# Fitting a minibinder to a DUF2591 domain-containing protein

How can a small protein grip a surface made largely of methionine and leucine? These oily side chains reward burial but offer little directional bonding to hold a partner in register. That was the problem posed by this site on a DUF2591 domain-containing protein from Actinomycetes, where an extended N-terminal tail led into a hydrophobic helix bordered by charged residues.

Target sequence: MQILNGDLLRWMMASMDGLLDEPVTLQMSARVWAGIDAGVDNVVSLAAQDGDEQVMCIGQTIRQAGWDQVPWVNGDWPPMNQIISIRLTRAQWRFAADEAQKGIAVYQELHDDQSAQLCRDALAVIEAAAV

Starting minibinder, 93 residues: SSDDITAEIKAEDGYMHLELDTDEAIYSASIPLEKNKKKIRKTIKDIESALDKDNLVVFETEDGILTFYEIDKKGNKTEIISMPSLPPILKPN

Backbone model:
Amino acid sequence: MQILNGDLLRWMMASMDGLLDEPVTLQMSARVWAGIDAGVDNVVSLAAQDGDEQVMCIGQTIRQAGWDQVPWVNGDWPPMNQIISIRLTRAQWRFAADEAQKGIAVYQELHDDQSAQLCRDALAVIEAAAV
Amino acid sequence: SSDDITAEIKAEDGYMHLELDTDEAIYSASIPLEKNKKKIRKTIKDIESALDKDNLVVFETEDGILTFYEIDKKGNKTEIISMPSLPPILKPN
Repeated sequence: MQILNGDLLRWMMASMDGLLDEPVTLQMSARVWAGIDAGVDNVVSLAAQDGDEQVMCIGQTIRQAGWDQVPWVNGDWPPMNQIISIRLTRAQWRFAADEAQKGIAVYQELHDDQSAQLCRDALAVIEAAAV
Repeated sequence: SSDDITAEIKAEDGYMHLELDTDEAIYSASIPLEKNKKKIRKTIKDIESALDKDNLVVFETEDGILTFYEIDKKGNKTEIISMPSLPPILKPN
């Protein structure tokens, strides 16, 4: 049994905390990602109108990551049923999951069952990997 | 004493790997990172709490498990986290 000093413990805490924001790659259909991206786009647009720079910034980083990673076909989406890989940080995935959760309630109230189900599919993929 | 202990923590192959380099041995332990994020987050919180209370944090290995404990001023030992570990690599004197 060996004692760990306070400076070492604080370094270990910071190191573990840094690992928790490590990027995570998820696989999903292009349709599911397109739904996530559209929801984030709407939130970024509203945040920009309201001057909420924090929400606008994180949302824009998510959209940029999708732009960089979606395997575009002649400037268009790949087939909607194609499985793609998207890498975001854990914080970015949490933001996307929170917005998908909100979308479920919104689309249920609008009686748009297909969009509500798309939000559920997105949430399921993210929560299966991020907990 | 504890000033001679160093640590390395890294993510590799989906695991969090911990190495503790002491005068006597090199200890290593690992757990799957994604499945255990809540446990790791709780570990950070429990270490912070132990530091705030000015309690000791110690580690030991037994039966292929590396375990961190908080020890309070009465000597009560509370587990913080346990992780599968490899046999220690002993150092020559």

All structures and outcomes described here are a structural model's predictions, plausible but never measured.

In the starting design, the binder's fourth strand paired with the tail, through backbone hydrogen bonds from V57 to target L4 and from F59 to target Q2. The binder's first strand and first helix covered the hydrophobic helix. Throughout, target residues are labelled as such, and all others belong to the binder.

## Design 1: E8L/K37W/V58Y

Predicted binding to the target under E8L/K37W/V58Y was improved over the start. On the binder's helix, K37 had rested against target L20, whereas the tryptophan reached target I58, R94 and F95. An indole ring suits such a patch, offering a broad face to aliphatic, aromatic and arginine side chains alike.

On the strands, position 8 still only grazed target W11, and Y58 kept contact with target M1 and I3 but not Q2. Elsewhere, A11 met target R90, L33 met target L19, and G14 formed a backbone hydrogen bond with target A130, while E60 and I71 left target M1. W37 seemed the likeliest contributor, although the changes were not tested separately. All three were carried forward.

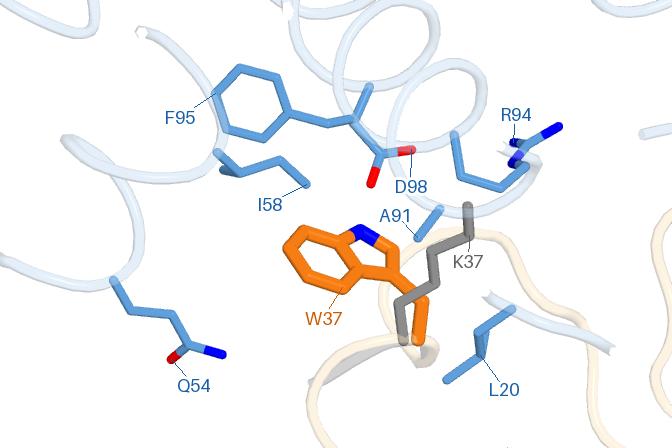
K37W, with the old binder laid onto the new pose, the old side chain in gray, the new one in orange and target residues including L20, I58, R94 and F95 in blue. In every panel, a dashed line is a polar contact in that particular model; a bond that most other predictions lack is treated as absent in the text.

## Design 2: I44V

Here's what I44V did to this binder: it raised predicted affinity. This helix position lay against target M13, M16 and D17 both before and after. Valine keeps isoleucine's branched, hydrophobic shape with one carbon fewer, so it may have fitted more comfortably against the methionines, though the contacts alone did not explain the gain. I44V was kept, joining the earlier changes in the best design so far.

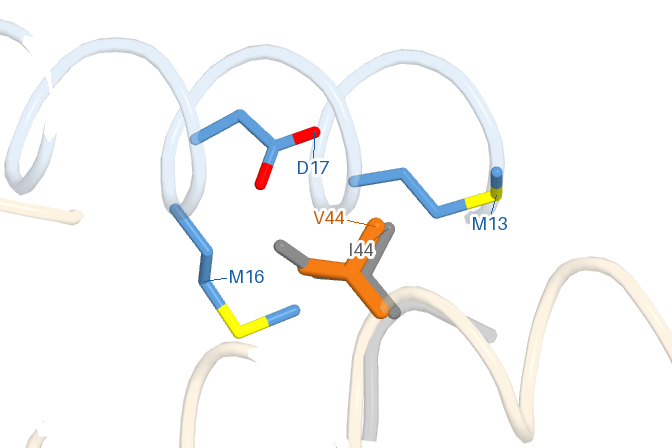
I44V beside target M13, M16 and D17.

## Design 3: I5T/A11F/W37Q

For I5T/A11F/W37Q, the model expected binding to fall far below that of the best design so far. W37 had lain against target I58, R94 and F95 and, by this stage, hydrogen-bonded to target D98. Glutamine instead touched target L20, A91 and R94, and the backbone bond from nearby K35 to target D98 disappeared.

In the N-terminal loop, T5 retained target L8 but lost Q2 and L4, while F11 on the first strand added contacts with target A130 and V131. Removing the indole was a plausible cause, but the other changes could have shared the blame. None was kept.

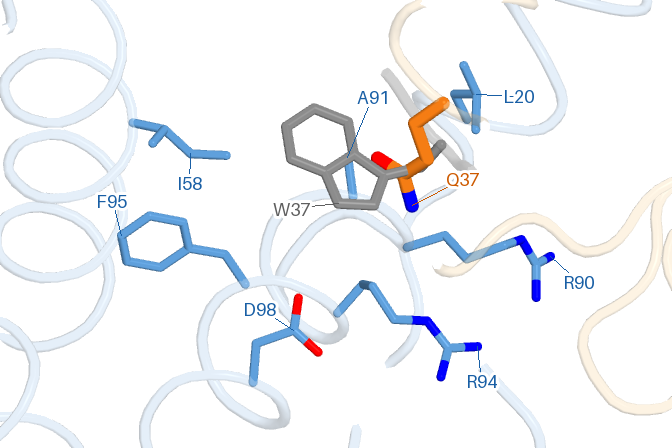
W37Q among target L20, I58, A91, R94, F95 and D98.

## Design 4: E34P/R41V/Y58Q

Modelled binding under E34P/R41V/Y58Q was severely impaired. From the helix, R41 had formed salt bridges with target D17 and D21 while leaning on target L20. Valine preserved only the hydrophobic contact, and leaving those acids without their partner may have been costly.

Proline at loop position 34 settled against target R94 and V131, but its neighbor L33 lost target L19 and R94, and A11 lost target R90, so a distorted loop was another possibility. Q58 touched the same tail residues as the tyrosine had. The design was discarded.

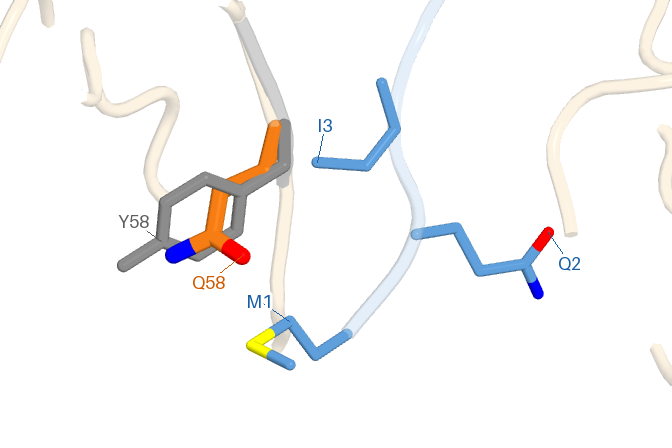
Y58Q beside target M1, Q2 and I3, with the old binder laid onto the new pose.

## Design 5: D13F/I40M/V44W

Here's what D13F/I40M/V44W did: it sharply lowered predicted affinity. The model could not place this binder reliably, so there were no new contacts to interpret. Previously, loop residue D13 had skimmed target A130, I40 had covered target M16 and L20, and V44 had sat against target M13, M16 and D17. Since trimming position 44 had helped, tryptophan may have overcrowded it, but this design did not isolate that effect. All three changes were dropped.

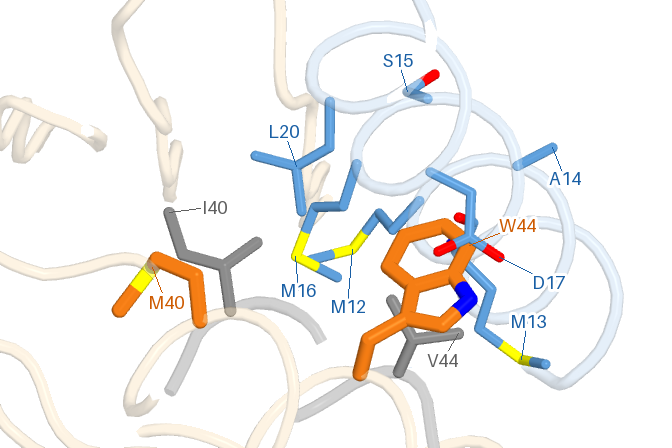
V44W and I40M near target M13, M16, D17 and L20, with the variant laid onto the earlier design's pose.

## Design 6: K35R

For K35R, the model expected binding to hold. This loop residue hydrogen-bonded to target D98 through the backbone, and that bond survived. Arginine also reached target K102, but brought like charges together in doing so, perhaps cancelling any benefit from the extra contact. K35 stayed.

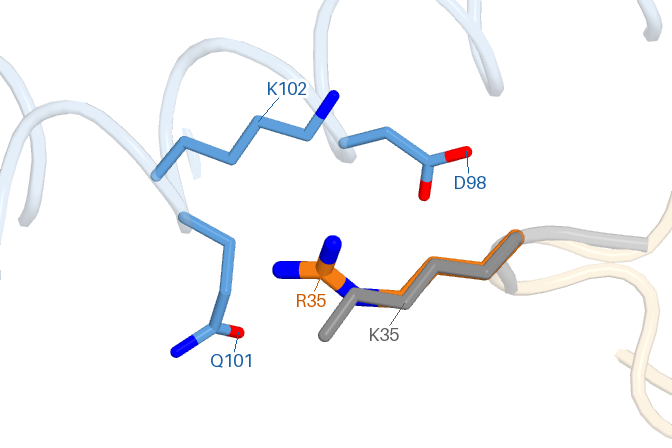
K35R near target D98, Q101 and K102.

## Design 7: I5E

Predicted binding under I5E was preserved. Isoleucine had nestled against target Q2, L4 and L8, whereas glutamate only brushed that region. A7 and I9 also lost target W11, while Y27 gained packing against target Q2 and W37 against target A91. Hydrophobic contact from position 5 thus appeared dispensable, but with no gain the change was not adopted.

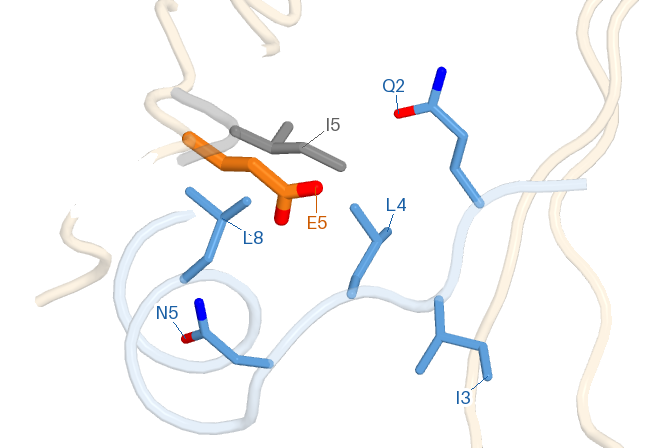
I5E beside target Q2, I3, L4, N5 and L8.

## Design 8: E60L

Here's what E60L did to this binder: it greatly lowered computed affinity. On the fourth strand, E60 had lain against target M1, which leucine scarcely reached. Distant contacts went too: A11 with target R90, L33 with target R94, and the K35 backbone bond to target D98.

Design 1 had improved despite losing the contact between E60 and target M1, so a wider shift in the binder's seating seemed a better explanation than the local loss. A hydrophobic neighbor does not guarantee that a hydrophobic replacement will fit. E60 was retained.

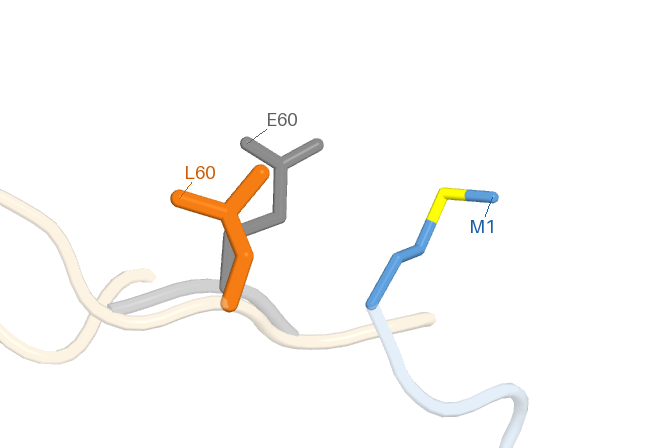
E60L beside target M1, with the old binder laid onto the new pose.

## Design 9: L20F/V57A/F59Y

For L20F/V57A/F59Y, the model expected binding to fall steeply, and it found no dependable arrangement for the complex. Besides pairing with the tail, V57 had contacted target L9, and F59 target Q2 and L4. Alanine would remove hydrophobic surface there, and tyrosine might bury an unpaired hydroxyl. The binder's L20, on the second strand, had made no consistent target contact, so enlarging it might instead have disturbed the fold. These possibilities could not be separated, and the design was set aside.

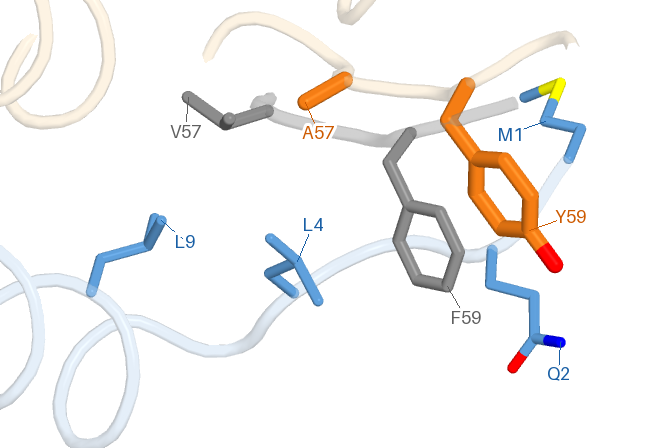
F59Y and V57A near target M1, Q2, L4 and L9, with the variant laid onto the earlier design's pose.

## Design 10: I5Q/I9K/R41F

Predicted binding under I5Q/I9K/R41F was badly impaired, again without a trustworthy placement. On the first strand, I9 had sat among target W11, M12, S15 and M16, a mostly nonpolar setting ill suited to lysine's charge. Phenylalanine at position 41 could not replace the salt bridges to target D17 and D21. Because position 5 had already tolerated glutamate, I9K and R41F were the stronger suspects. Nothing was carried forward.

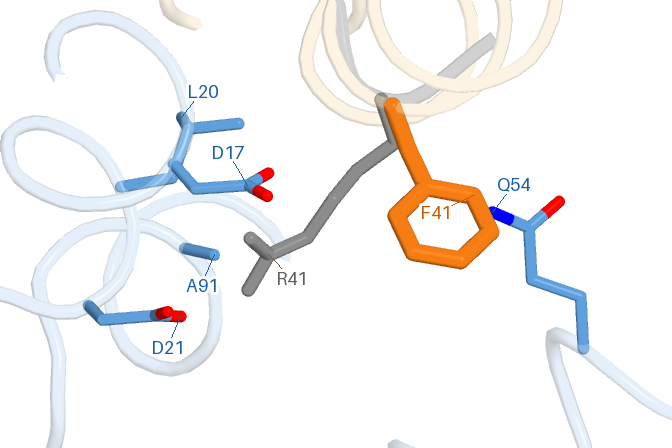
R41F near target D17, L20 and D21, with the variant laid onto the earlier design's pose.

## Design 11: D13E/Y27F/Y58Q

Here's what D13E/Y27F/Y58Q did: it left predicted affinity about unchanged. Position 13 remained at the fringe of target A130. Removing the hydroxyl from Y27, on the third strand, ended its hydrogen bond to target Q2, and Q58 kept target I3 but lost M1.

Neither tyrosine appeared essential, which suggested that E34P or R41V, rather than Y58Q, had driven the drop in design 4. The best design so far stood.

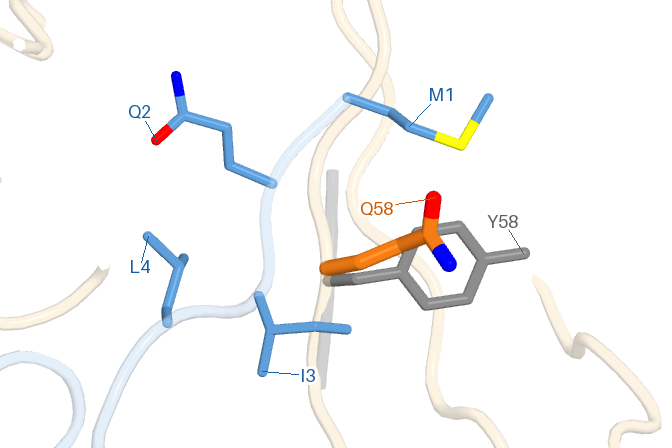
Y58Q alongside target M1, Q2, I3 and L4.

## Design 12: E34K

For E34K, the model expected binding to hold steady. Glutamate had made only glancing contact with target R94, D98 and Q101, and lysine did the same while also grazing target E127. The position was probably too exposed for its charge to matter. W37 gained target A91, and the K35 backbone bond to target D98 vanished without evident cost. The change was not kept.

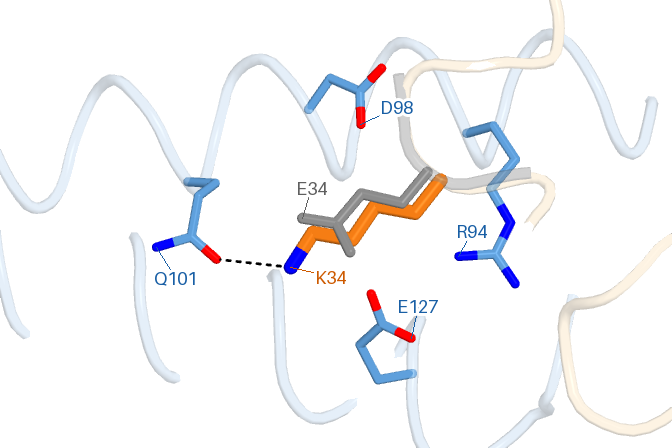
E34K near target R94, D98, Q101 and E127.

## Design 13: K35Q

Modelled binding under K35Q was maintained. Glutamine kept the backbone hydrogen bond to target D98 and also rested against that residue. Together with K35R, this suggested that a flexible polar side chain sufficed here, charged or not. The best design so far retained lysine.

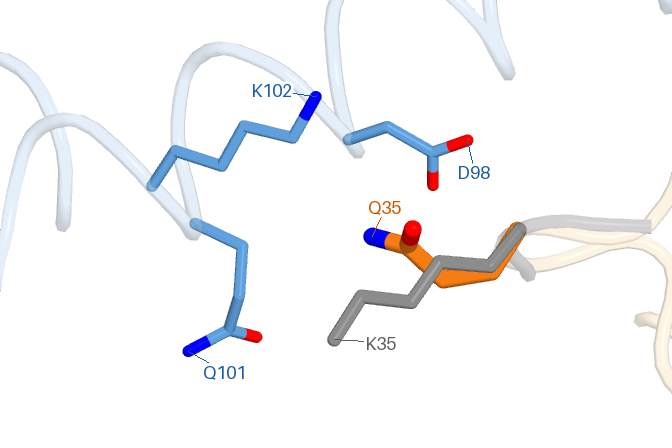
K35Q near target D98, Q101 and K102.

## Design 14: K35Y

Here's what K35Y did to this binder: it lowered predicted affinity by a wide margin. Tyrosine lost the backbone bond to target D98 and merely skimmed target Q101. In addition, W37 lost its own hydrogen bond to target D98, and L33 left target L19.

Design 12 had tolerated losing the backbone bond, so the damage more likely came from the bulky ring unsettling the loop and the neighboring tryptophan. The change was rejected.

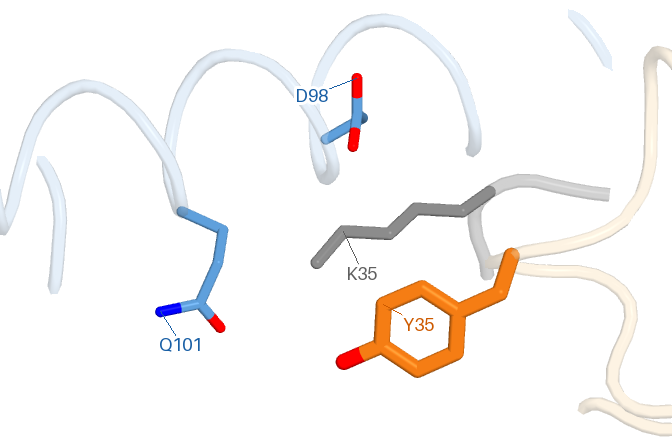
K35Y near target D98 and Q101.

## Design 15: E24D

For E24D, the model expected binding to stay level. This loop glutamate had hardly reached target Q2, and the shorter aspartate made no lasting target contact. I5 also lost target Q2, consistent with the earlier tolerance at position 5. These peripheral contacts apparently contributed little, and E24 remained.

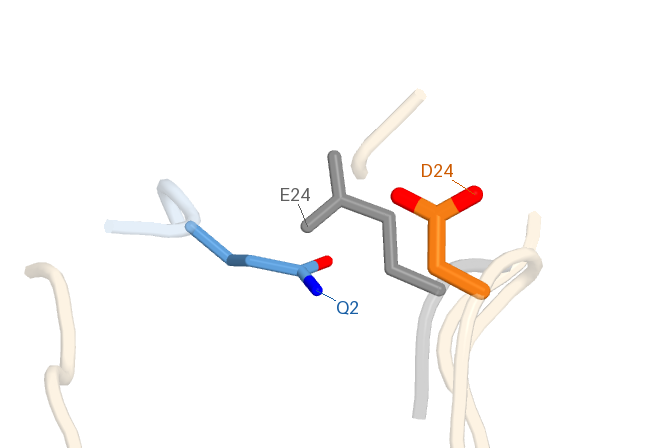
E24D near target Q2.

## Design 16: W37K/Y58V/F59L

Predicted binding under W37K/Y58V/F59L was heavily impaired. Lysine at position 37 returned to target L20 and formed a salt bridge with target E22, giving up target I58, R94, F95 and D98. V58 still touched target M1 and I3. L59 kept its backbone bond to target Q2 but lost target L4, as did I5, while A11 lost target L19 and R90.

As in design 3, removing W37 accompanied a large drop, although weaker coverage of target L4 could also have mattered. These changes were abandoned.

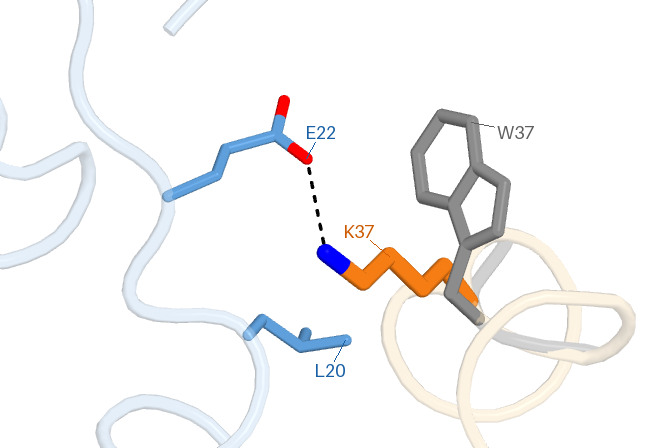
W37K near target L20 and E22, with the old binder laid onto the new pose.

## Design 17: S2M

Here's what S2M did: it kept computed affinity about the same. Near the binder's N-terminus, serine had lightly touched target I3 and N5, and methionine made a backbone hydrogen bond to target N5. Serine had made such a bond in the starting design, so the larger side chain seemed to offer nothing distinctive. It was not adopted.

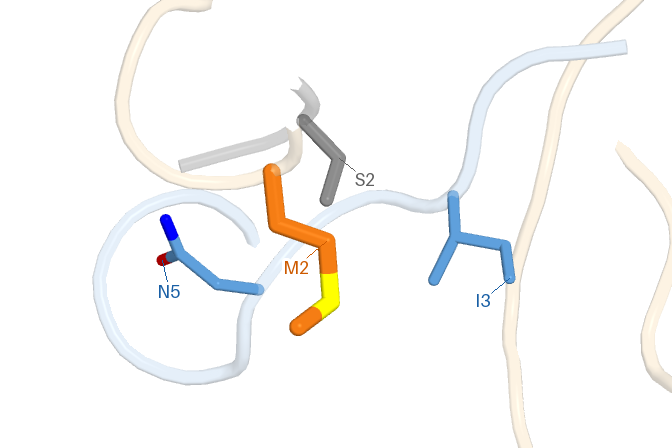
S2M beside target I3 and N5.

## The final design: E8L/K37W/I44V/V58Y

The overall best was design 2, carrying E8L/K37W/I44V/V58Y. It was predicted to bind far better than the start, with a confidently modelled interface.

Final sequence: SSDDITALIKAEDGYMHLELDTDEAIYSASIPLEKNWKKIRKTVKDIESALDKDNLVYFETEDGILTFYEIDKKGNKTEIISMPSLPPILKPN

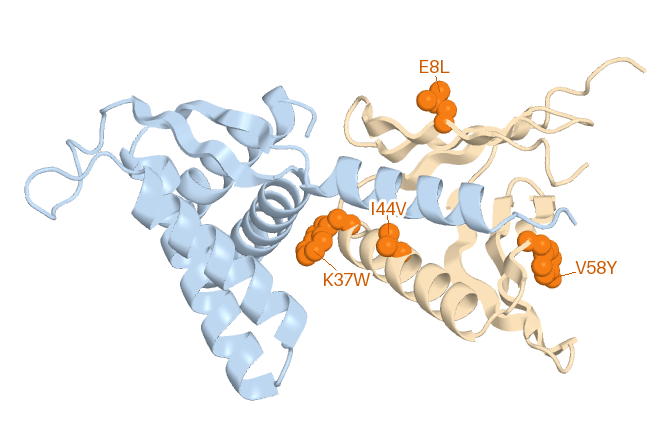
The final complex, with the target in pale blue, the binder in pale orange and the side chains of E8L/K37W/I44V/V58Y as orange spheres.

## What this target wants from a binder

The predictions favored nonpolar coverage of the target's methionine-rich helix, supplied by binder A7, I9, M16, I40, V44, I47 and L51. Size mattered at position 44, where valine in place of isoleucine gave the only gain traced to a single change. Along the target's tail, the favored design paired its backbone through V57 and F59, with hydrophobic side chains at both and glutamate at position 60.

At the other end of the site, the predictions favored tryptophan at position 37 against target I58, R94 and F95, and arginine at position 41 opposite target D17 and D21, although both preferences were inferred from combined changes. Position 35 accepted lysine, arginine or glutamine, while positions 2, 5, 13, 24, 27, 34 and 58 each tolerated at least one replacement without benefit.

The clearest changes to avoid were K35Y and E60L, each of which sharply reduced predicted binding on its own. More tentatively, the predictions argued against charge at position 9, bulk at 44, proline at 34, and giving up W37, R41 or the hydrophobic fit of V57 and F59.